Biochemist: The target is a helix-turn-helix transcriptional regulator from Rhodocyclaceae, and the binder is a nanobody, numbered sequentially.

Target: MNQTTANNRKSKHNRSPLSLEALYHYRRALGENQSKFWGRFGVTQSGGSRYENGREVPEPTQLLLALRHLGRIDDADLSAARKYLARSARKGA

Starting nanobody: EVQLVESGGGLVQAGESLRLSCAASGSTEGIVIRGWYRQPPGKQREGVAAIAIDGSTNYAESVKGRFAISKANAKNTVYLQMNSLRPEDTAVYYCKVDDLFSGYWGQGTQVTVSS

Modelled complex:
């Protein structure tokens, strides 16, 4: 039980055994649809749906989710970053 | 890191009740799902009940109507009320919590139901 217990984080790529998907319920607790929730992170609705059904979330996206959840960044920060990137893309053209 | 402390297991007779508790400590702000699993003698671990932060619950069919999951957020504790216990409910019961990307398991508590 001790060294082989489920407290080992090595299985974080697998789905929850009870089929409750943490990302799905987290989004529902915010009262947001998939397009709204995931769009703030630059993720499509279909991409977000796949993550909520167990597809591995890329580490950059995991970091943004964690930072926002912890209150280290907010929606205004994400919006500002996206506006900056959009303006930079136009100027580089 | 999350640490889990399970309590409330024991030996009871069929038809009696038990209440399991699982207190979480450490970095608990990220916990999204809390649940209970069990491993009967000689069988694979199976899900019993779970409760998510949005209030959603899920139960294994074999325990619906007899078991109830609940939580006390202020105590970082999830409970499993087990009523009308049967000998087939005999198992090691494990608490599990999930944050957004990872799961954490308790060490388990034995529940034995004799006829």
């Amino acid at each position: 039980m001790n060294q082989t217990t489920a407290n080992n984080r090595k299985s974080k790529h697998n789905r929850s055994p009870l089929s409750l998907e943490a990302l799905y319920h987290y989004r529902r607790a915010l009262g947001e649809n998939q397009s709204k929730f995931w769009g703030r992170f630059g993720v499509t609705q279909s991409g977000g749906s796949r993550y909520e059904n167990g597809r591995e979330v890329p580490e950059p996206t995991q970091l943004l989710l964690a930072l926002r959840h912890l209150g280290r960044i907010d929606d205004a920060d994400l919006s500002a970053a996206r506006k900056y990137l959009a303006r930079s893309a136009r100027k580089g053209a | 890191e999350v640490q889990l402390v399970e309590s409330g297991g024991g030996l009871v007779q069929a038809g009696e009740s038990l209440r399991l508790s699982c207190a979480a400590s450490g970095s608990t702000e990220g916990i999204v799902i809390r649940g209970w699993y069990r491993q009967p003698p000689g069988k694979q671990r199976e899900g019993v009940a779970a409760i998510a932060i949005d209030g959603s619950t899920n139960y294994a069919e074999s325990v619906k109507g007899r078991f109830a999951i609940s939580k006390a957020n202020a105590k970082n504790t999830v409970y499993l009320q087990m009523n009308s216990l049967r000998p087939e409910d005999t198992a090691v019961y494990y608490c599990k919590v999930d944050d957004l990307f990872s799961g954490y398991w308790g060490q388990g508590t034995q529940v034995t139901v004799s006829s």

Where is the site?

Structural biologist: Mainly on the target's helical stretches Glu21 to Ala29 and Gln62 to His69, plus the loop around Leu18. All structures and binding outcomes here are computed, and none has been measured.

Biochemist: The first step mutates the nanobody with Ile33Trp and Tyr104Phe. In CDR1, Ile33 contacts target Leu20, Glu21 and Ala22; Tyr104 in CDR3 has no steady partner. Would binding survive?

Structural biologist: It likely drops. No reliable pose emerges, perhaps because tryptophan is too bulky there.

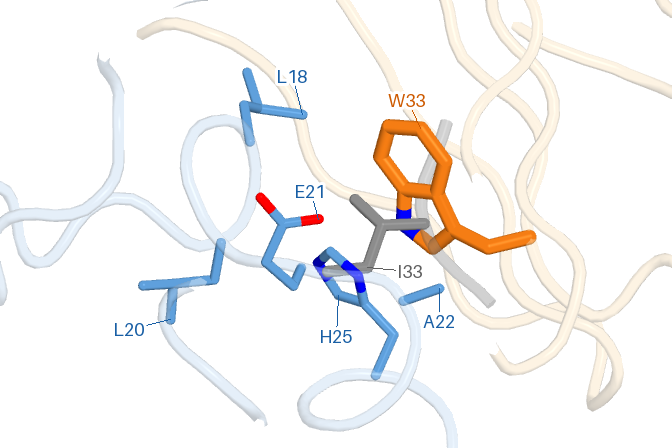
Ile33Trp near target Leu20, Glu21 and Ala22, with the old side chain gray, the new orange and target residues blue. These views use one predicted model apiece and draw its polar contacts as dashes; a bond that most other predictions lack is treated as absent in the text.

Biochemist: What is the expected effect of Ile33Tyr with Tyr104Arg, at those same positions?

Structural biologist: Much weaker predicted binding, again with an uncertain pose. Position 33 may dislike aromatic rings, though neither step isolates that.

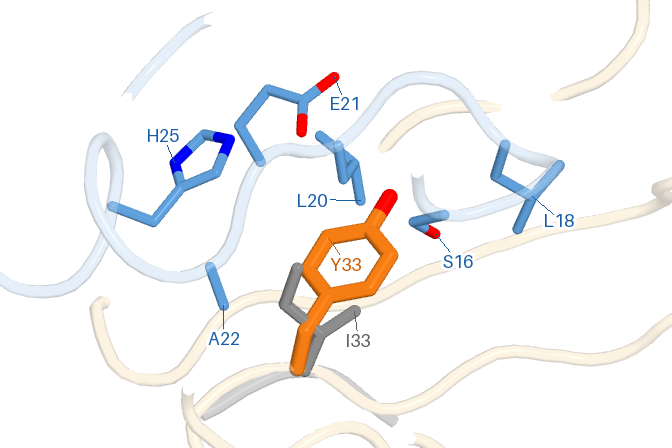
Ile33Tyr laid onto the earlier pose, near target Leu20, Glu21 and Ala22.

Biochemist: Take Gly30Ile and Val32Leu in CDR1. Gly30 grazes target His69, while Val32 rests against Ala22, His25 and Tyr26. How does this variant compare?

Structural biologist: It is predicted to bind more weakly. Ile30 meets target His69, but Leu32 loses His25, and the binder shifts, loosening CDR2's hold on Arg28 and Ala29. Leucine may branch in the wrong place for this spot.

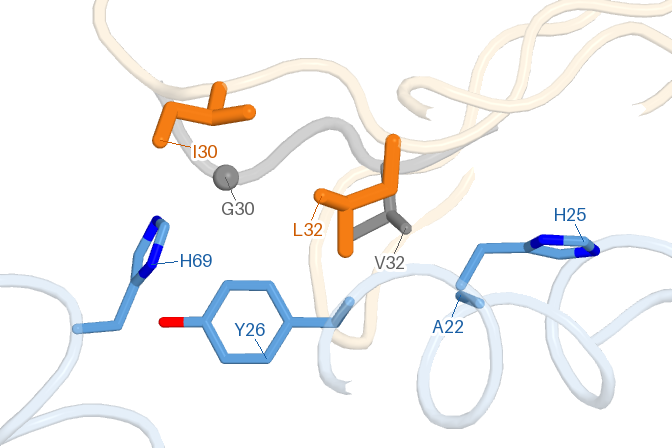
Val32Leu and Gly30Ile with target Ala22, His25, Tyr26 and His69.

Biochemist: In CDR3, Lys96 has no steady partner, and Phe101 touches target Val57, Gln62 and Leu65. Do Lys96Leu and Phe101Ile improve binding?

Structural biologist: No, predicted binding declines sharply, with no dependable pose. Isoleucine may not replace the ring's broad surface.

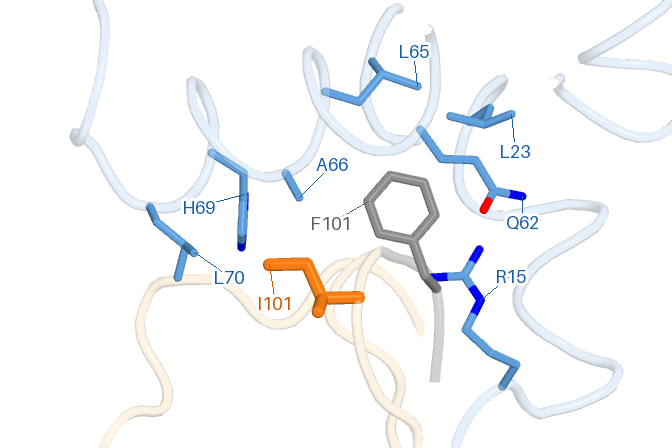
Phe101Ile near target Gln62, Leu65 and Ala66.

Biochemist: Are Val32Asn and Tyr104Lys bad news? Again, only the valine touches the target.

Structural biologist: Yes, very bad news in the prediction, and the pose is unresolved. Polar asparagine probably suits the surface of target Ala22 and Tyr26 poorly.

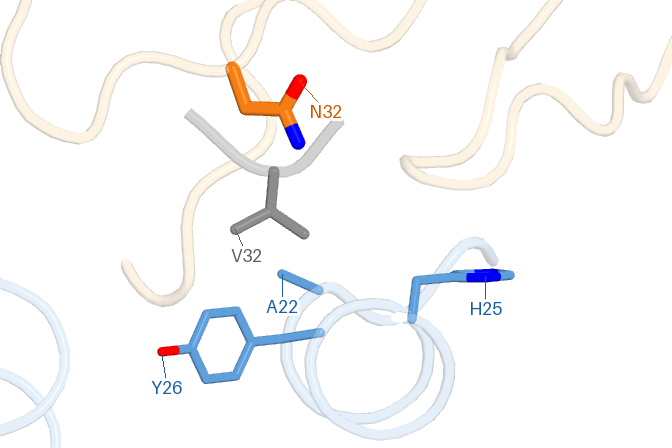
Val32Asn laid onto the earlier pose, beside target Ala22, His25 and Tyr26.

Biochemist: Next come Ile33Leu and Leu100Pro. Ile33 lies by target Ala22, and Leu100 in CDR3 against Leu23 and Tyr26. True or false: binding weakens.

Structural biologist: True, it is predicted to become far weaker, with no trustworthy pose. Proline removes nonpolar reach and constrains the backbone, though Leu33 may share the blame.

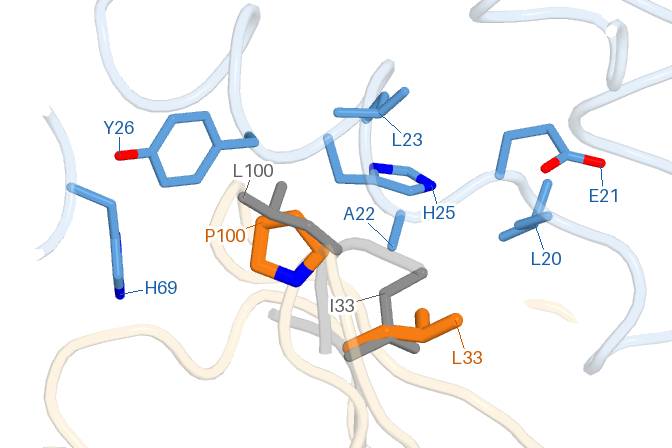
Ile33Leu and Leu100Pro near target Ala22, Leu23 and Tyr26.

Biochemist: Neither Thr57 in CDR2 nor Asp98 in CDR3 steadily touches the target. Can I order Thr57Ile with Asp98Leu without losing binding?

Structural biologist: Yes, predicted binding improves, and this becomes the working design. Ile57 has no steady partner, and Leu98 only brushes target Ser19 and Glu21. The pose shifts away from target Leu20, while binder Leu100 gains Ala22 and a backbone-to-backbone hydrogen bond with Ser19. Removing a negative charge near target Glu21 may let CDR3 settle, but the mutations aren't separated.

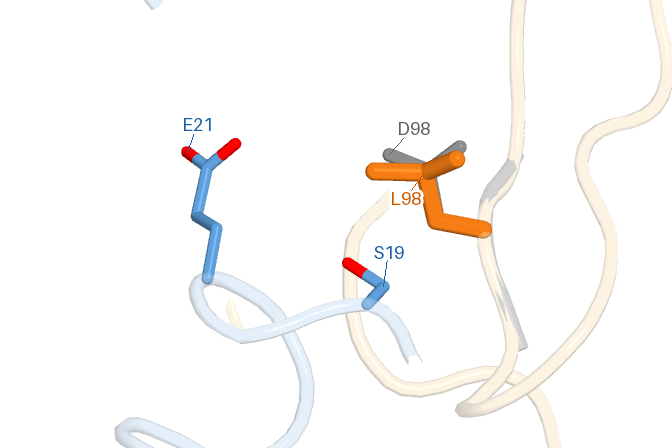
Asp98Leu near target Ser19 and Glu21, with the old binder laid onto the new pose.

Biochemist: What should I expect from Asp54Leu, Tyr59Pro and Leu100Ile? Asp54 in CDR2 hydrogen-bonds to target His25 and forms a salt bridge with Arg28. Tyr59 has no steady partner; Leu100 nestles among target Leu18, Ala22, Leu23 and Tyr26.

Structural biologist: A large predicted loss, with no reliable pose. Leucine cannot make aspartate's polar bonds, but proline or the reshaped side chain at 100 could also be responsible.

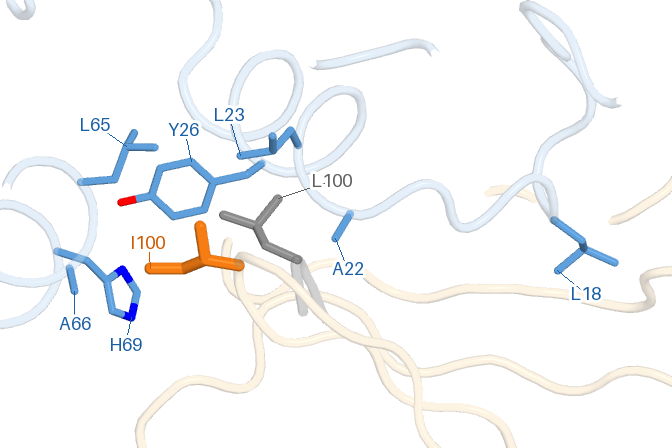
Leu100Ile near target Leu18, Ala22, Leu23 and Tyr26.

Biochemist: Gly30 still grazes target His69, and Phe101 now covers Pro17, Leu18, Leu65, Ala66 and His69. Describe binding with Gly30Tyr and Phe101Ile.

Structural biologist: It is modelled as far weaker. Tyr30 touches target His69, but Ile101 keeps only Pro17, suggesting that the ring is needed to span loop and helix.

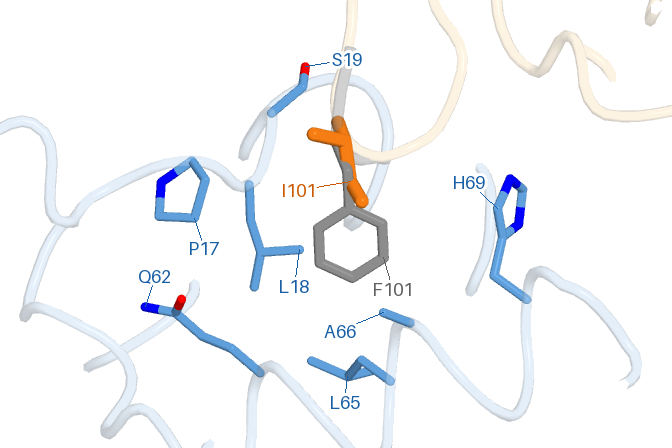
Phe101Ile with target Pro17, Leu18, Leu65, Ala66 and His69.

Biochemist: In CDR1, Glu29 has no steady partner, and Val32 still meets target Ala22, His25 and Tyr26. Do Glu29Ser and Val32Ile improve binding?

Structural biologist: Yes, predicted binding improves, so both join the working design. Ser29 makes no lasting contact, while Ile32 keeps valine's partners and adds target His69. Isoleucine retains valine's branching next to the backbone, and its extra carbon probably helps bridge the two helical stretches.

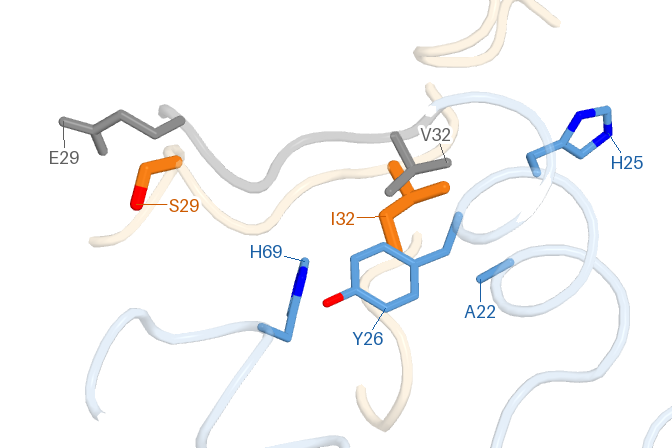
Val32Ile and Glu29Ser with target Ala22, His25, Tyr26 and His69.

Biochemist: Are Ser56Ala, Gly103Gln and Tyr104Lys bad news? Ser56 in CDR2 skims target His25 and Arg28; the CDR3 pair has no steady partners.

Structural biologist: No, the prediction is good news, and all three are carried forward. Ala56 just grazes target His25, Gln103 and Lys104 stay clear, and binder Leu98 settles against Ser19 and Ala22. The new side chains' contacts don't explain the gain. Since Lys104 is tolerated here, Asn32 looks the likelier culprit earlier.

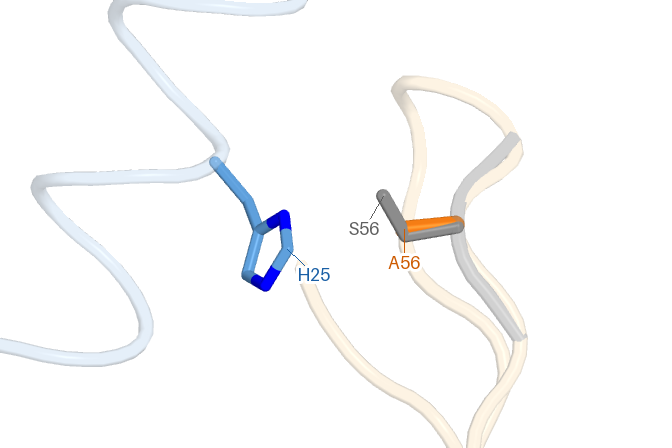
Ser56Ala beside target His25, with the old binder laid onto the new pose.

Biochemist: Now Ile32Arg, Ile53Gln and Leu98His. Ile32 spans target Ala22, His25, Tyr26 and His69, Ile53 in CDR2 touches Ala29, and Leu98 meets Ser19 and Ala22. True or false: binding weakens.

Structural biologist: True, predicted binding falls steeply and the pose becomes uncertain. Three nonpolar contacts turn polar or charged together, probably a poor match for the target's alanines.

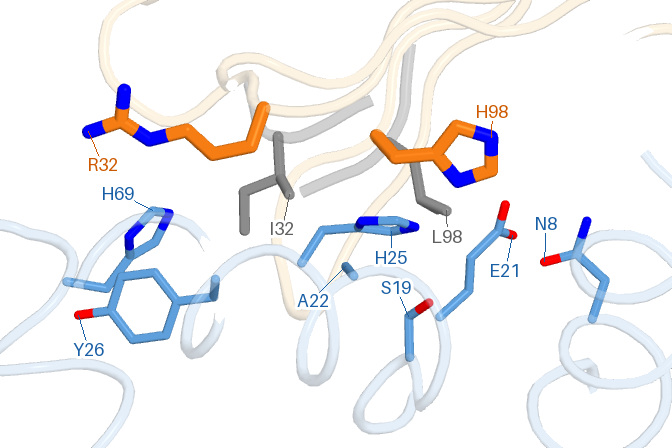
Ile32Arg and Leu98His laid onto the earlier pose, near target Ser19, Ala22, Tyr26 and His69.

Biochemist: Leu98 still lies on target Ser19 and Ala22, and Leu100 holds Leu18, Ser19, Ala22, Leu23, Tyr26 and His69. Can I safely order Leu98Ile with Leu100Phe?

Structural biologist: No, binding likely drops a long way. Ile98 hardly reaches target Ala22, and Phe100 loses Leu18, Ala22 and the Ser19 hydrogen bond. The pose shifts, pulling CDR1 off His69. The ring may be too large for leucine's niche.

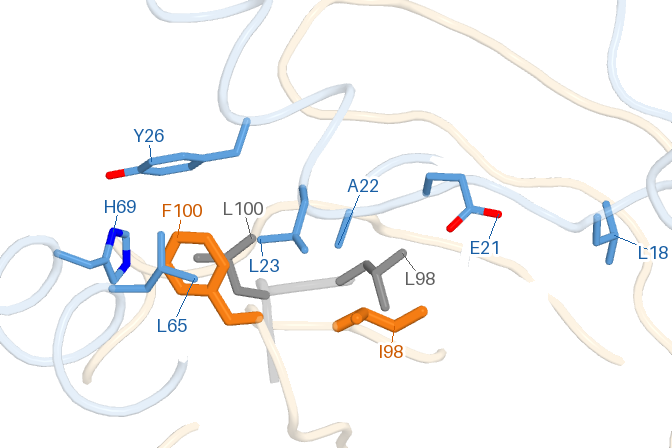
Leu100Phe and Leu98Ile with target Leu18, Ala22, Leu23, Tyr26 and His69.

Biochemist: What is the expected effect of Ile32Val with Arg34Tyr? Ile32 bridges target Tyr26 and His69; Arg34 in CDR1 has no steady partner.

Structural biologist: They are expected to diminish binding. Tyr34 finds no partner either, Val32 no longer reaches target His69, and binder Asp99 loses its hydrogen bond to that histidine. This supports a role for isoleucine's extra carbon, without isolating it.

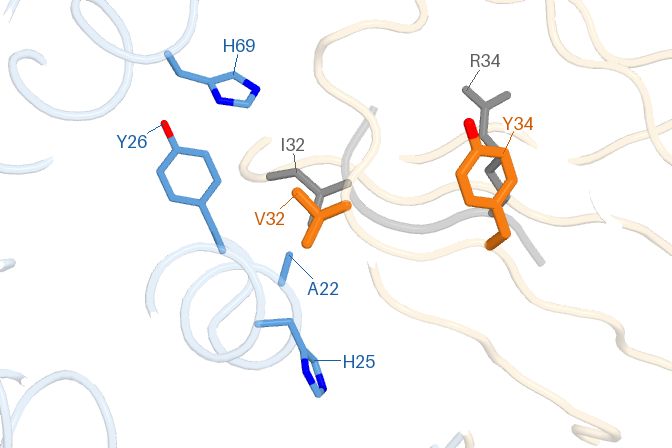
Ile32Val and Arg34Tyr with target Ala22, His25, Tyr26 and His69.

Biochemist: Ile53 touches target Ala29, and Leu100 fills its niche by Leu18, Leu23 and Tyr26. How does a variant with Ile53Thr and Leu100Asp bind?

Structural biologist: Far more weakly, by prediction, and with no dependable pose. Burying a carboxylate among those nonpolar side chains is probably costly, and threonine offers Ala29 less nonpolar surface.

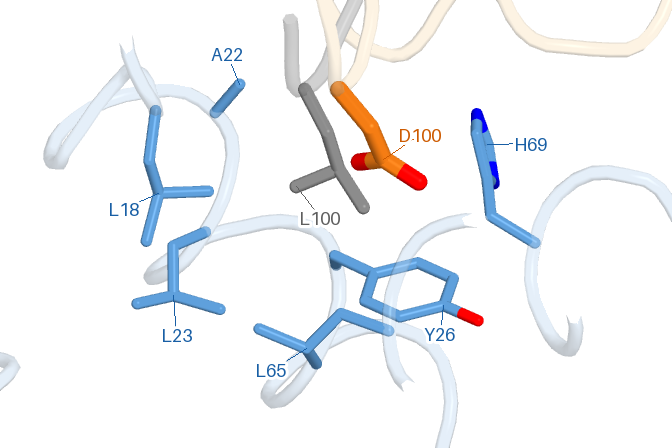
Leu100Asp laid onto the earlier pose, near target Leu18, Leu23 and Tyr26.

Biochemist: Gly30's backbone and Asp99 in CDR3 both hydrogen-bond to target His69, which Ile32 also touches. Do Gly30Phe, Ile32Val and Asp99Leu improve binding?

Structural biologist: No, predicted binding declines. Phe30 contacts target Ala66, His69 and Leu70, but both hydrogen bonds vanish, Val32 misses His69, and Leu99 merely grazes Ala22. The pose shifts, and binder Leu98 loses its hold. The added nonpolar contact apparently cannot repay those losses.

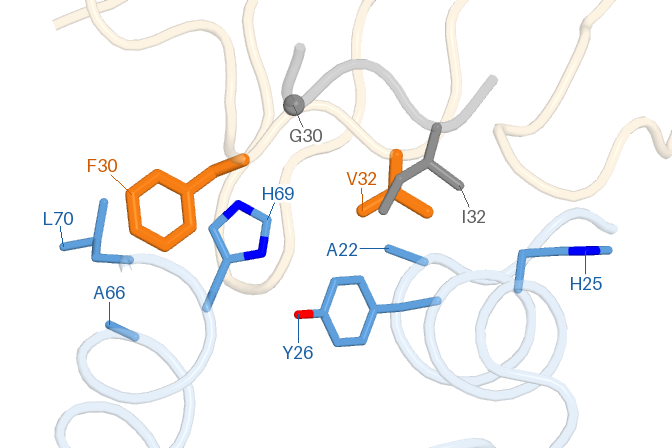
Ile32Val and Gly30Phe with target Ala22, Tyr26, Ala66, His69 and Leu70.

Biochemist: Which design is best overall?

Structural biologist: The one carrying Glu29Ser, Val32Ile, Ser56Ala, Thr57Ile, Asp98Leu, Gly103Gln and Tyr104Lys. It is predicted to bind far better than the start, with a confidently modelled interface.

Final nanobody: EVQLVESGGGLVQAGESLRLSCAASGSTSGIIIRGWYRQPPGKQREGVAAIAIDGAINYAESVKGRFAISKANAKNTVYLQMNSLRPEDTAVYYCKVLDLFSQKWGQGTQVTVSS

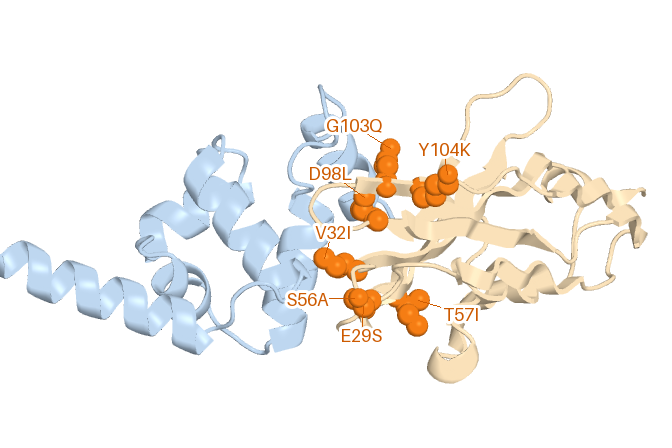
The final complex, with the target pale blue, the binder pale orange and side chains that differ from the start as orange spheres.

Biochemist: What does this target want from a binder?

Structural biologist: The predictions favor closely fitted nonpolar side chains: Ile32 bridging target Tyr26 and His69, Ile33 beside Glu21 and His25, Ile53 on Ala29, and Leu98 on Ser19 and Ala22. Leu100 fills the niche between target Leu18 and Tyr26 while its backbone bonds to Ser19, and Phe101's ring spans Leu18, Gln62 and Ala66. Hydrogen bonds frame this core, from binder Asp54 to target His25, and from binder Gly30 and Asp99 to target His69.

Every step combines mutations, so individual credit remains an inference. Still, the predictions argue against bulk at binder positions 30 and 33, polar or charged side chains at 32, 53 and 100, and losing the ring at 101. Even swapping leucine and isoleucine looks risky at 32, 33, 98 and 100, where shape seems to matter as well as hydrophobicity.